Biochemist: The site on this ABM domain-containing protein mixes lysines and arginines with aromatic and aliphatic side chains, mostly on helices. How does an antibody cover the greasy parts without stranding charges away from water?

The target sequence is: MFVRIVKMSFHPEKIEAFLFNFNEKKEFIRKSAGCRLLELYRDKTNPSIFFTYSYWDTEQDLENYRNSDLFKGVWAKTKVLFNDKPQAWSLDKLTSLP

The starting antibody Fv is: VH: QVQLVQSGAEVKKPGASVKVSCKASGYTFTDYMINWMRQAPGQGLEWMGWIWPGYSITTYADKFQGRVTFTLDTSISTAYMELSRLRSDDTAVYYCARDASDKDDVFPAFGIWGQGTLVTVSS VL: DVVMTQSPLSLPVTLGQPASISCRSSQSLLDVEFPNFLHWYLQKPGQSPQLLIYFASKRASGVPDRFSGSGSGTDFTLKISRVEAEDVGVYYCMQEEVFPWTFGQGTKLEIK

Folding the sequences together gives this model.
């Protein structure tokens, strides 16, 4: 199991479209094979910056999702709303404290 | 079949405005974005922006911000591009295009193009 | 803005011979979720552009397999293995990674 983080930044006037599109699709994304968690965060200082935080069982599960029609549709409609190049990381969890 | 049919050629004087229509058929108009491009004579293609009919949201390329307006009439599945304060260097063929066509691709490049609308700006 | 530079700008080719068109971007076109938001279009004489290749290497529906695309990052190539008369027109690369979306200058392919 590993963590996937995606940082996205949007034009202020496009944030509502992003949130609507994400909210329409979030449950389908979460039900993707190997997905164990999906959360959306917004930066407290810059409200145009968002992060998705997700758990995946294996890198192959994430790759299968990224090649799916679901992901292709979601990403195509999301990326046109960006005001800056997005970033992504796949991370090992080194420590977890309750 | 998916089609985009544009309005006819226009001749305008500097300082005027032009409004080009793009009528869509063969698909659900609100499901796909409409992009606008132009091509000056002997020149390459230039992206002007897009409109998302389902949300009535627009993005204009910075070069055209303040002079171009995209609008819709969803009752007749038609998108419009209006360019104001025309200059001679706005002479071009103007195209509308839908994002990736049919079942195989949702998001890559512009898959369906209108036939183009020649706008000539001359004094 | 990302500058897309095509080479050559004029390409006379003998029927049945291969052709190759280069496209270079001023910035990397690698996307965080998809590689290479780089697409190729053909504009035949008197027609609007039509999509040939998307994501650098995928053929659009109905495009013959004599067309192929390759490349990554900043350097991309369109190849026609055997040029036919119907391939005449202007070829454009286009990037869909960094706003605003930008096109190359075009490469005019002619039969000599």
């Amino acid at each position: 199991m590993f963590v996937r983080i995606v940082k996205m930044s949007f034009h202020p006037e496009k944030i509502e479209a992003f949130l609507f599109n994400f909210n329409e699709k979030k449950e389908f994304i979460r039900k993707s094979a190997g997905c164990r968690l999906l959360e959306l965060y917004r930066d407290k200082t810059n409200p145009s910056i968002f992060f998705t935080y997700s758990y995946w069982d294996t890198e192959q599960d994430l790759e299968n999702y990224r090649n799916s029609d679901l992901f292709k549709g979601v990403w195509a409609k999301t990326k046109v709303l960006f005001n800056d190049k997005p970033q992504a990381w796949s991370l090992d969890k080194l420590t977890s404290l309750p | 079949q998916v089609q985009l049919v544009q309005s006819g050629a226009e001749v305008k004087k500097p300082g005027a405005s032009v409004k080009v229509s793009c009528k869509a058929s063969g698909y659900t108009f609100t499901d796909y974005m409409i992009n606008w491009m132009r091509q000056a004579p002997g020149q390459g293609l230039e992206w002007m922006g897009w409109i998302w009919p389902g949300y009535s949201i627009t993005t204009y390329a910075d070069k055209f911000q303040g002079r171009v307006t995209f609008t819709l009439d969803t009752s007749i599945s038609t998108a419009y591009m209006e360019l104001s304060r025309l200059r001679s260097d706005d002479t071009a063929v103007y195209y509308c295009a839908r994002d990736a066509s049919d079942k195989d691709d949702v998001f890559p490049a512009f898959g369906i193009w209108g036939q183009g609308t020649l706008v000539t700006v001359s004094s | 803005d990302v500058v897309m530079t095509q080479s050559p700008l004029s390409l006379p080719v003998t029927l049945g011979q291969p052709a190759s068109i280069s496209c270079r971007s001023s910035q990397s076109l690698l996307d965080v979720e998809f590689p290479n938001f780089l697409h190729w279009y053909l504009q035949k004489p008197g027609q609007s552009p039509q999509l040939l290749i998307y994501f650098a290497s995928k053929r659009a529906s109905g495009v013959p397999d004599r067309f192929s695309g390759s490349g990554s990052g900043t350097d991309f190539t369109l190849k026609i293995s055997r040029v036919e008369a119907e391939d005449v027109g202007v070829y454009y690369c286009m990037q869909e990674e960094v706003f605003p979306w930008t096109f190359g200058q075009g490469t005019k392919l002619e039969i000599k």

Structural biologist: All the structures and outcomes here are computed predictions, untested by experiment. Binder residues carry HC or LC for the heavy or light chain, and unprefixed residues belong to the target. Numbering is sequential along each chain. Each design is made from the best so far, called the parent, and compared with it.

Biochemist: Is predicted binding enhanced by HC D31Q in CDR-H1 with LC E33M in CDR-L1?

Structural biologist: The starting design has no reliable pose, so neither acid has a known partner. No, predicted binding is diminished. This design cannot be placed either, leaving the cost of removing two negative charges unexplained.

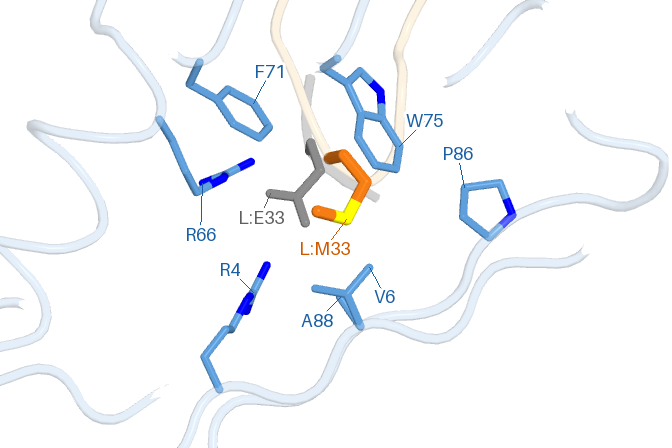
LC E33M near target R4, R66, F71 and W75, with the old side chain gray, the new one orange and target residues blue. Here and below, any dashes link polar atoms that lie close in one sampled model; the description keeps to bonds found in a majority of the models.

Biochemist: How would you classify the effect on affinity of HC W50M in CDR-H2 with HC F107Q in CDR-H3, two aromatics whose contacts are unknown?

Structural biologist: Affinity-reducing, as modelled. Flexible chains replace both rings, but without a trustworthy pose I cannot say which loss matters.

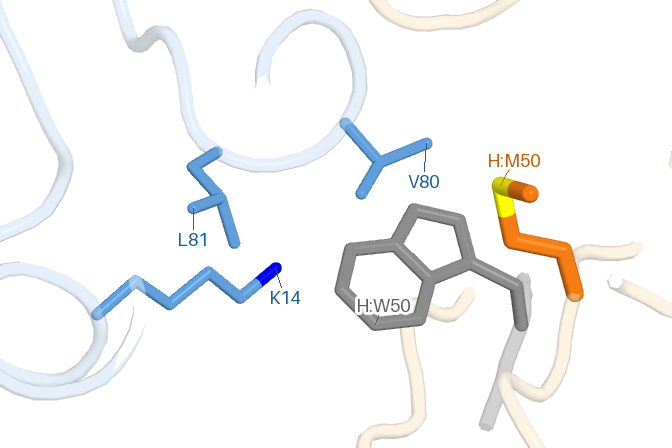
HC W50M with target K14, V80 and L81.

Biochemist: Would HC W52R in CDR-H2 with LC E33D make the binder better? Again, we have no parent contacts to consult.

Structural biologist: Probably not; it looks worse. One substitution trades an indole for a positive charge and the other shortens an acid, but the docking is too uncertain to supply a reason.

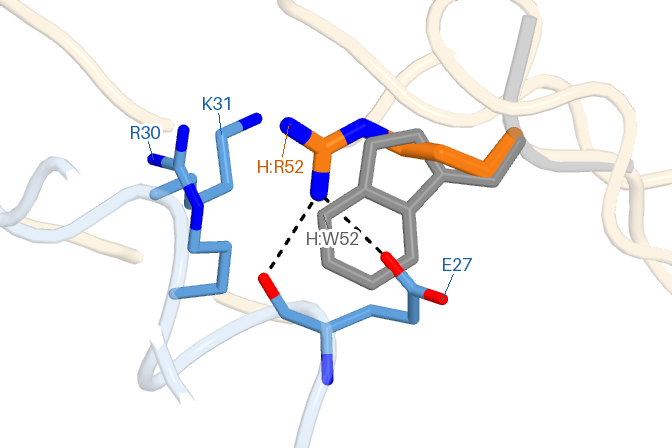
HC W52R near target E27, R30 and K31, with the parent laid onto the new pose.

Biochemist: Do HC W50V and LC F37A, the latter in CDR-L1, turn this unplaced parent into a stronger or a weaker candidate?

Structural biologist: Weaker, the prediction suggests. Losing so much aromatic surface could remove useful packing, though no dependable pose emerges to support that.

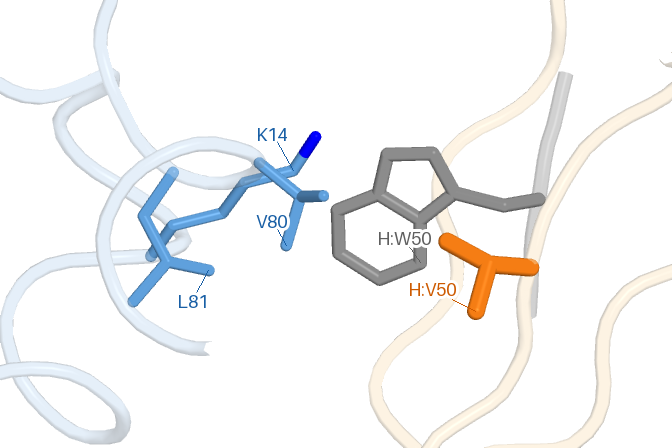
HC W50V beside target K14, V80 and L81.

Biochemist: LC P35L replaces a CDR-L1 proline with no established partner. Is it expected to keep, gain or lose binding?

Structural biologist: It is expected to keep it. The leucine only grazes F71 and W75, perhaps too lightly to matter. The starting design remains the parent.

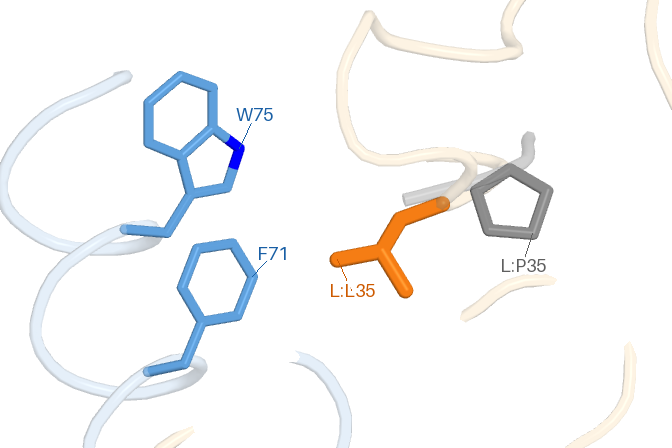
LC P35L with target F71 and W75.

Biochemist: Suppose LC F99Y were present in CDR-L3, where the phenylalanine's contacts are also unknown. Would this become a poorer binder?

Structural biologist: No, it is predicted to be a far better one, and it becomes the parent. The complex now has a defined pose, with LC Y99 hydrogen-bonded to the backbone of V80. Only a hydroxyl has been added, so that bond probably helps fix the antibody in place. Unlike a greasy contact, a hydrogen bond demands a particular direction.

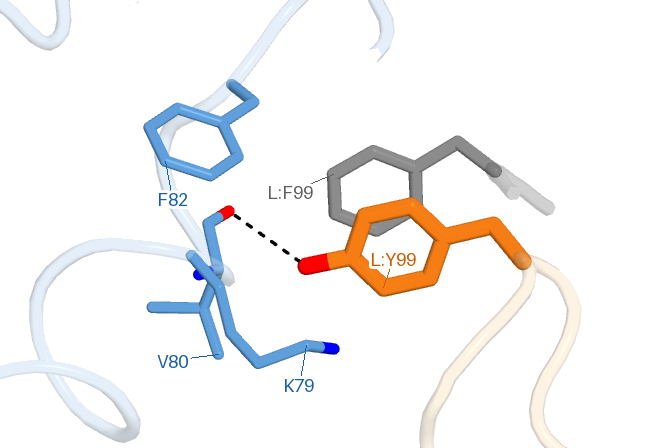
LC F99Y with target K79, V80 and F82.

Biochemist: In this parent, HC I57 in CDR-H2 rests against K14, while LC D31 in CDR-L1 touches W75 and hydrogen-bonds to it. Is predicted binding enhanced by HC I57Y with LC D31L?

Structural biologist: No, it is greatly diminished in the prediction, and the pose becomes uncertain. A ring may crowd K14, or leucine may suit the small polar residue's position poorly; the pair cannot tell us which.

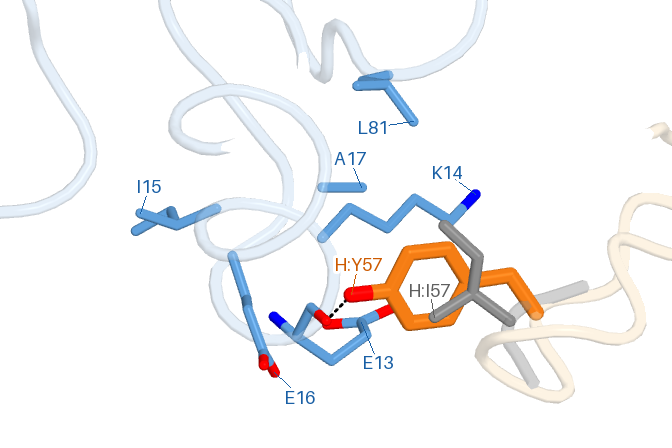
HC I57Y among target E13, K14, A17 and L81.

Biochemist: HC D105 in CDR-H3 sits near another acid, D69, and LC F34 in CDR-L1 just brushes R66, F71 and W75. How would you classify HC D105I with LC F34G?

Structural biologist: Affinity-enhancing, by prediction, and both substitutions carry forward. HC I105 lies against D69, LC G34 skims F71 and W75, and the backbone of LC V32 gains a hydrogen bond to R66. Isoleucine plausibly relieves charge repulsion, while glycine may let its loop settle differently. Either or both could account for the gain.

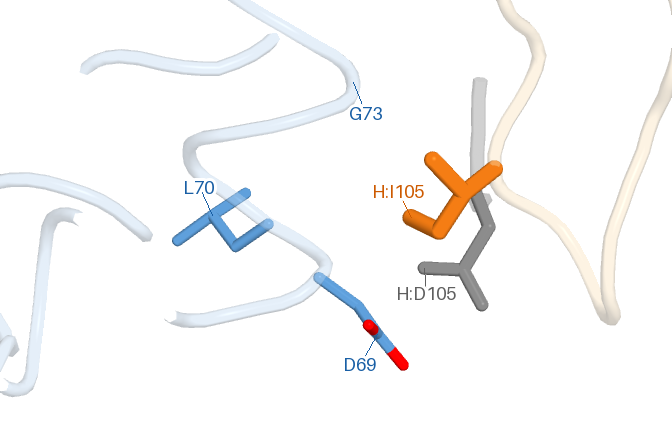
HC D105I with target D69, L70 and G73.

Biochemist: HC W52 presses against K77 and L81, and HC I57 against K14. Would HC W52Y with HC I57V make the binder better?

Structural biologist: Probably not; it looks worse. HC V57 still reaches K14, but HC Y52 makes only glancing contact with N21 and K77. I suspect the smaller ring cannot span K77 and L81 as the indole does, though the valine may contribute.

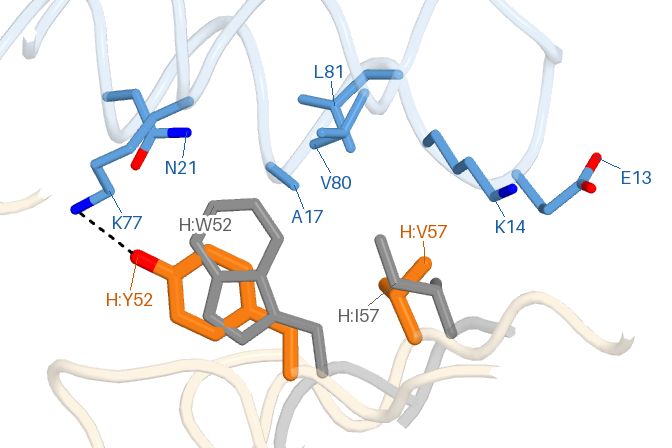
HC W52Y and HC I57V with target K14, N21, K77 and L81.

Biochemist: HC I57 leans on K14, and LC Y99 both contacts V80 and bonds to its backbone. Is HC I57D with LC Y99F a stronger or a weaker candidate?

Structural biologist: Far weaker, as modelled, with no reliable pose. This removes the hydroxyl that helped so much earlier, which is a likely cause. Aspartate might in principle pair with K14, but it brings no rescue here.

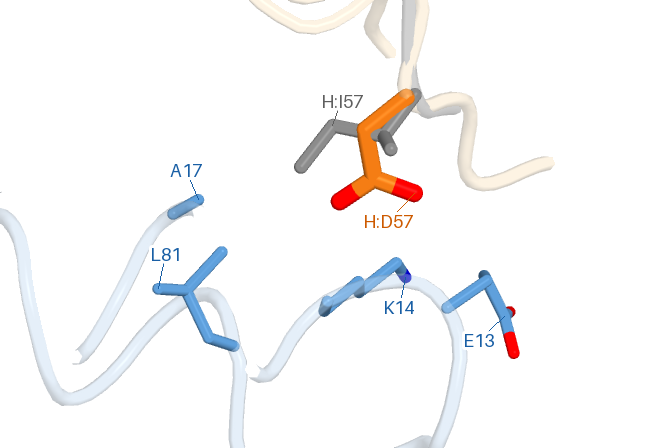
HC I57D near target E13, K14, A17 and L81, with the variant laid onto the parent's pose.

Biochemist: HC W50 lies against K14 and V80, and HC P108 in CDR-H3 against A76 and V80. Should HC W50I with HC P108M keep, gain or lose binding?

Structural biologist: It is expected to lose a great deal, and the antibody can no longer be placed. Both replacements are hydrophobic, so the fit around V80 probably depends on shape as well as greasiness.

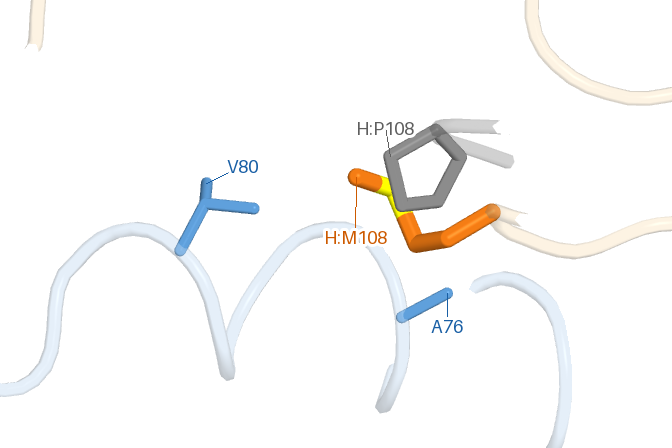
HC P108M with target A76 and V80.

Biochemist: Suppose HC I57R and HC F107V were present, replacing the isoleucine on K14 and a phenylalanine that scarcely reaches A76. Would the binder be poorer?

Structural biologist: Yes, far poorer in the prediction, and without a settled pose. Arginine could repel K14. The phenylalanine might also support its own loop, since its slight target contact explains little.

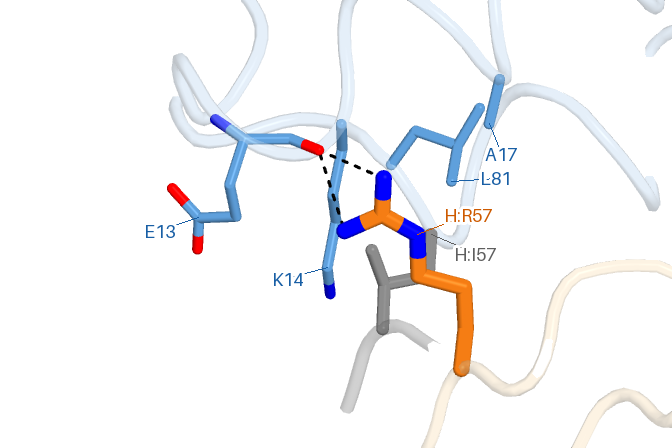
HC I57R with target E13, K14, A17 and L81.

Biochemist: LC E33 forms salt bridges with R4 and R66, nestles against V6, F71 and W75, and bonds to R66 through its backbone. Is predicted binding enhanced by LC E33D together with HC I57D at the K14 contact?

Structural biologist: No, predicted binding is sharply diminished, and the new contacts cannot be assigned. The shorter LC acid may fit its pocket poorly, while HC D57 gives up nonpolar surface against the lysine's hydrocarbon stem.

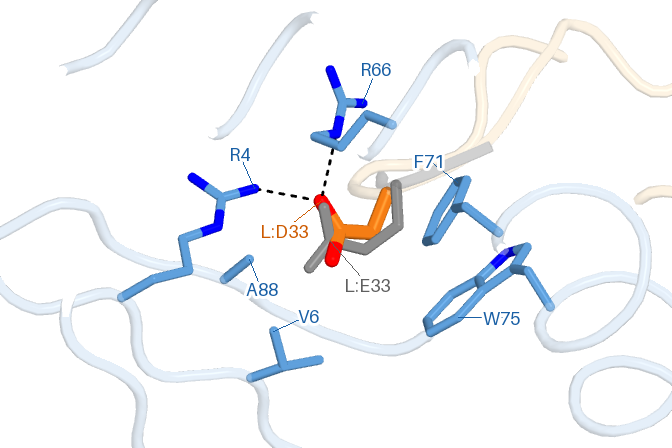
LC E33D with target R4, V6, R66, F71 and W75.

Biochemist: Classify LC D31I with LC Y99M. The old residues touch and hydrogen-bond to W75 and V80, respectively.

Structural biologist: Strongly affinity-reducing, as computed. LC I31 finds no consistent partner, and LC M99 touches V80 without the hydrogen bond. HC P108 also loses V80, and LC E33 loses its backbone bond to R66. This fits a need for the tyrosine hydroxyl, although the isoleucine may share the blame.

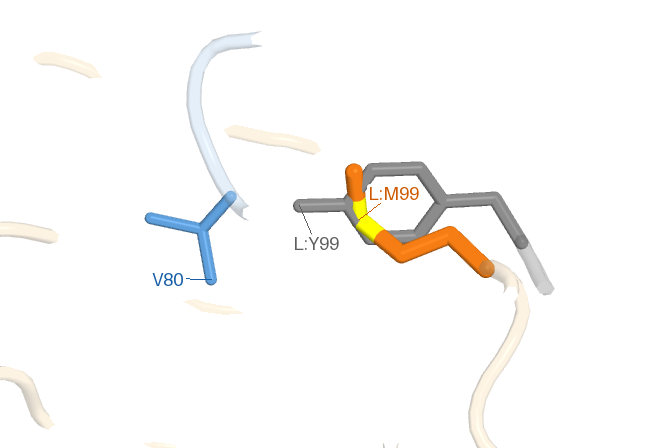
LC Y99M beside target V80.

Biochemist: LC V32 in CDR-L1 sits against P86, Q87 and A88, with its backbone bonded to R66. Would LC V32F make the binder better?

Structural biologist: Probably not; it looks worse. The ring keeps that packing and adds W75, but the bond to R66 disappears. LC E33 loses V6, HC P108 loses V80, and HC D102 approaches the similarly charged D69. The extra bulk seems to shift the wider interface.

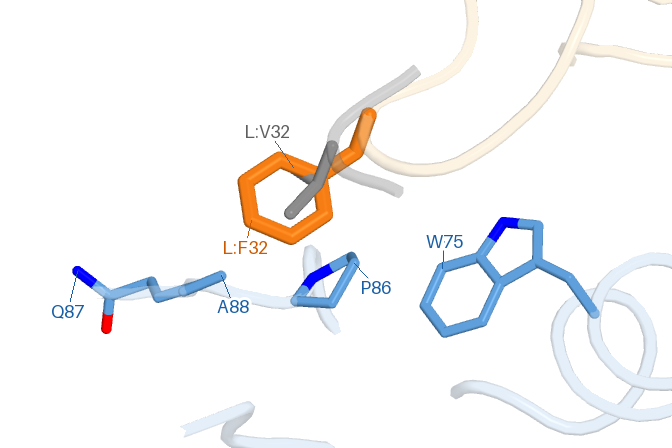
LC V32F with target W75, P86, Q87 and A88.

Biochemist: In CDR-L3, LC E97 forms a salt bridge with K79, close to where LC Y99 holds V80. Is LC E97S with LC Y99V a stronger or a weaker candidate?

Structural biologist: Much weaker, the prediction suggests, with no dependable docking. Serine lacks the charge and valine lacks both ring and hydroxyl, so the loop probably loses its hold on two adjacent target residues.

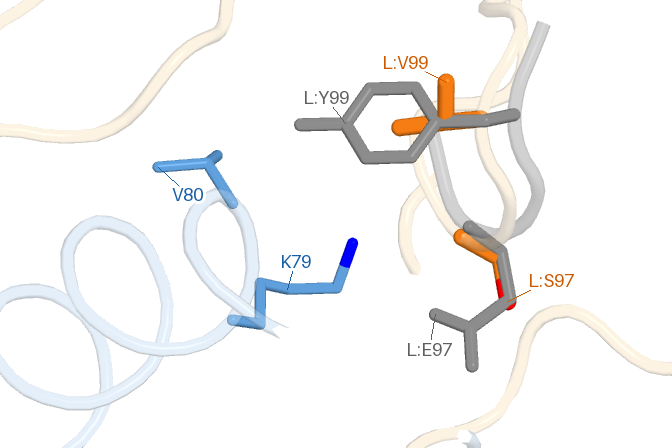
LC E97S and LC Y99V near target K79 and V80, with the variant laid onto the parent's pose.

Biochemist: Take HC W52R with LC E33D on the present parent, where the tryptophan covers K77 and L81 and the glutamate bridges R4 and R66. Is it expected to keep, gain or lose binding?

Structural biologist: It is expected to lose heavily. HC R52 hydrogen-bonds to N21 but brings positive charge close to K77. LC D33 retains the salt bridges and the aromatic contacts, yet loses V6 and its backbone bond to R66. HC W50 also leaves K14, and LC V32 loses its bond to R66. Repulsion and shorter reach are both plausible causes.

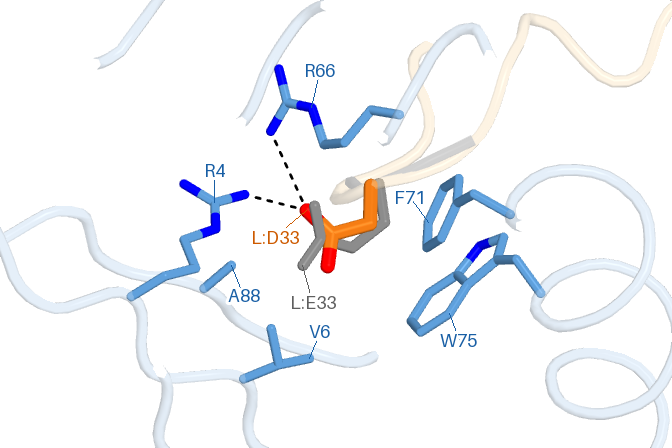
LC E33D among target R4, V6, R66, F71, W75 and A88.

Biochemist: Suppose HC P108V and LC D31S were present, replacing the proline against A76 and V80 and the aspartate bonded to W75. Would the binder be poorer?

Structural biologist: No, it is predicted to be better, and both substitutions are kept. HC V108 only brushes A76 and V80, LC S31 has no lasting target contact, and LC E33 loses its backbone bond to R66, none of which explains a gain. However, LC E96 now lies against K79 and forms a salt bridge with it, so the benefit may come indirectly from the loops resettling.

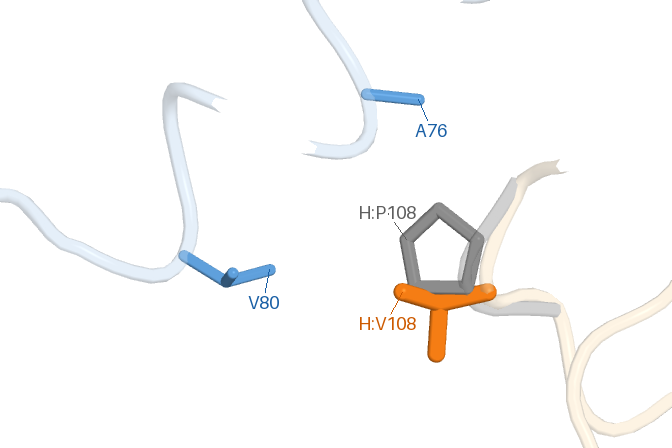
HC P108V with target A76 and V80.

Biochemist: Which design ranks best overall?

Structural biologist: That one, combining HC D105I and HC P108V with LC D31S, LC F34G and LC F99Y. It ranks far above the start, and its interface is predicted with confidence.

Its sequence is: VH: QVQLVQSGAEVKKPGASVKVSCKASGYTFTDYMINWMRQAPGQGLEWMGWIWPGYSITTYADKFQGRVTFTLDTSISTAYMELSRLRSDDTAVYYCARDASDKDIVFVAFGIWGQGTLVTVSS VL: DVVMTQSPLSLPVTLGQPASISCRSSQSLLSVEGPNFLHWYLQKPGQSPQLLIYFASKRASGVPDRFSGSGSGTDFTLKISRVEAEDVGVYYCMQEEVYPWTFGQGTKLEIK

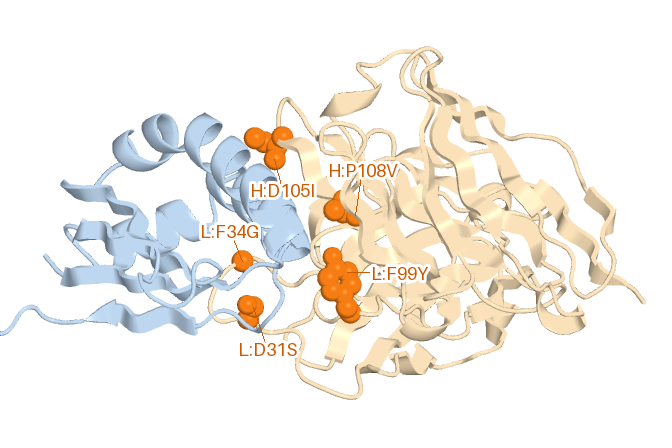
The whole final complex, with the target pale blue, the binder pale orange and side chains that differ from the start as orange spheres.

Biochemist: So what does this target want from a binder?

Structural biologist: The predictions most clearly favor tyrosine at LC 99, bonding to the backbone of V80, while HC M33, HC W50 and LC W101 surround that valine. They also favor broad rings in CDR-H2, with HC W52 across K77 and L81, and an aliphatic HC I57 against K14. Acids meet the target's bases: LC E33 at R4 and R66, LC E96 at K79, and HC D99 at K77. Beside the acidic D69, the favored design has an uncharged residue at HC 105. In CDR-L1, it keeps LC 31, LC 32 and LC 34 compact, while LC F37 covers W75, A76 and K79.

The predictions argue against removing the LC Y99 hydroxyl or putting a ring at LC 32. More tentatively, because those substitutions come in pairs, they disfavor shortening LC E33, replacing the CDR-H2 tryptophans, putting a larger hydrophobic residue at LC 31, charging HC 57, or facing D69 or K77 with a like charge.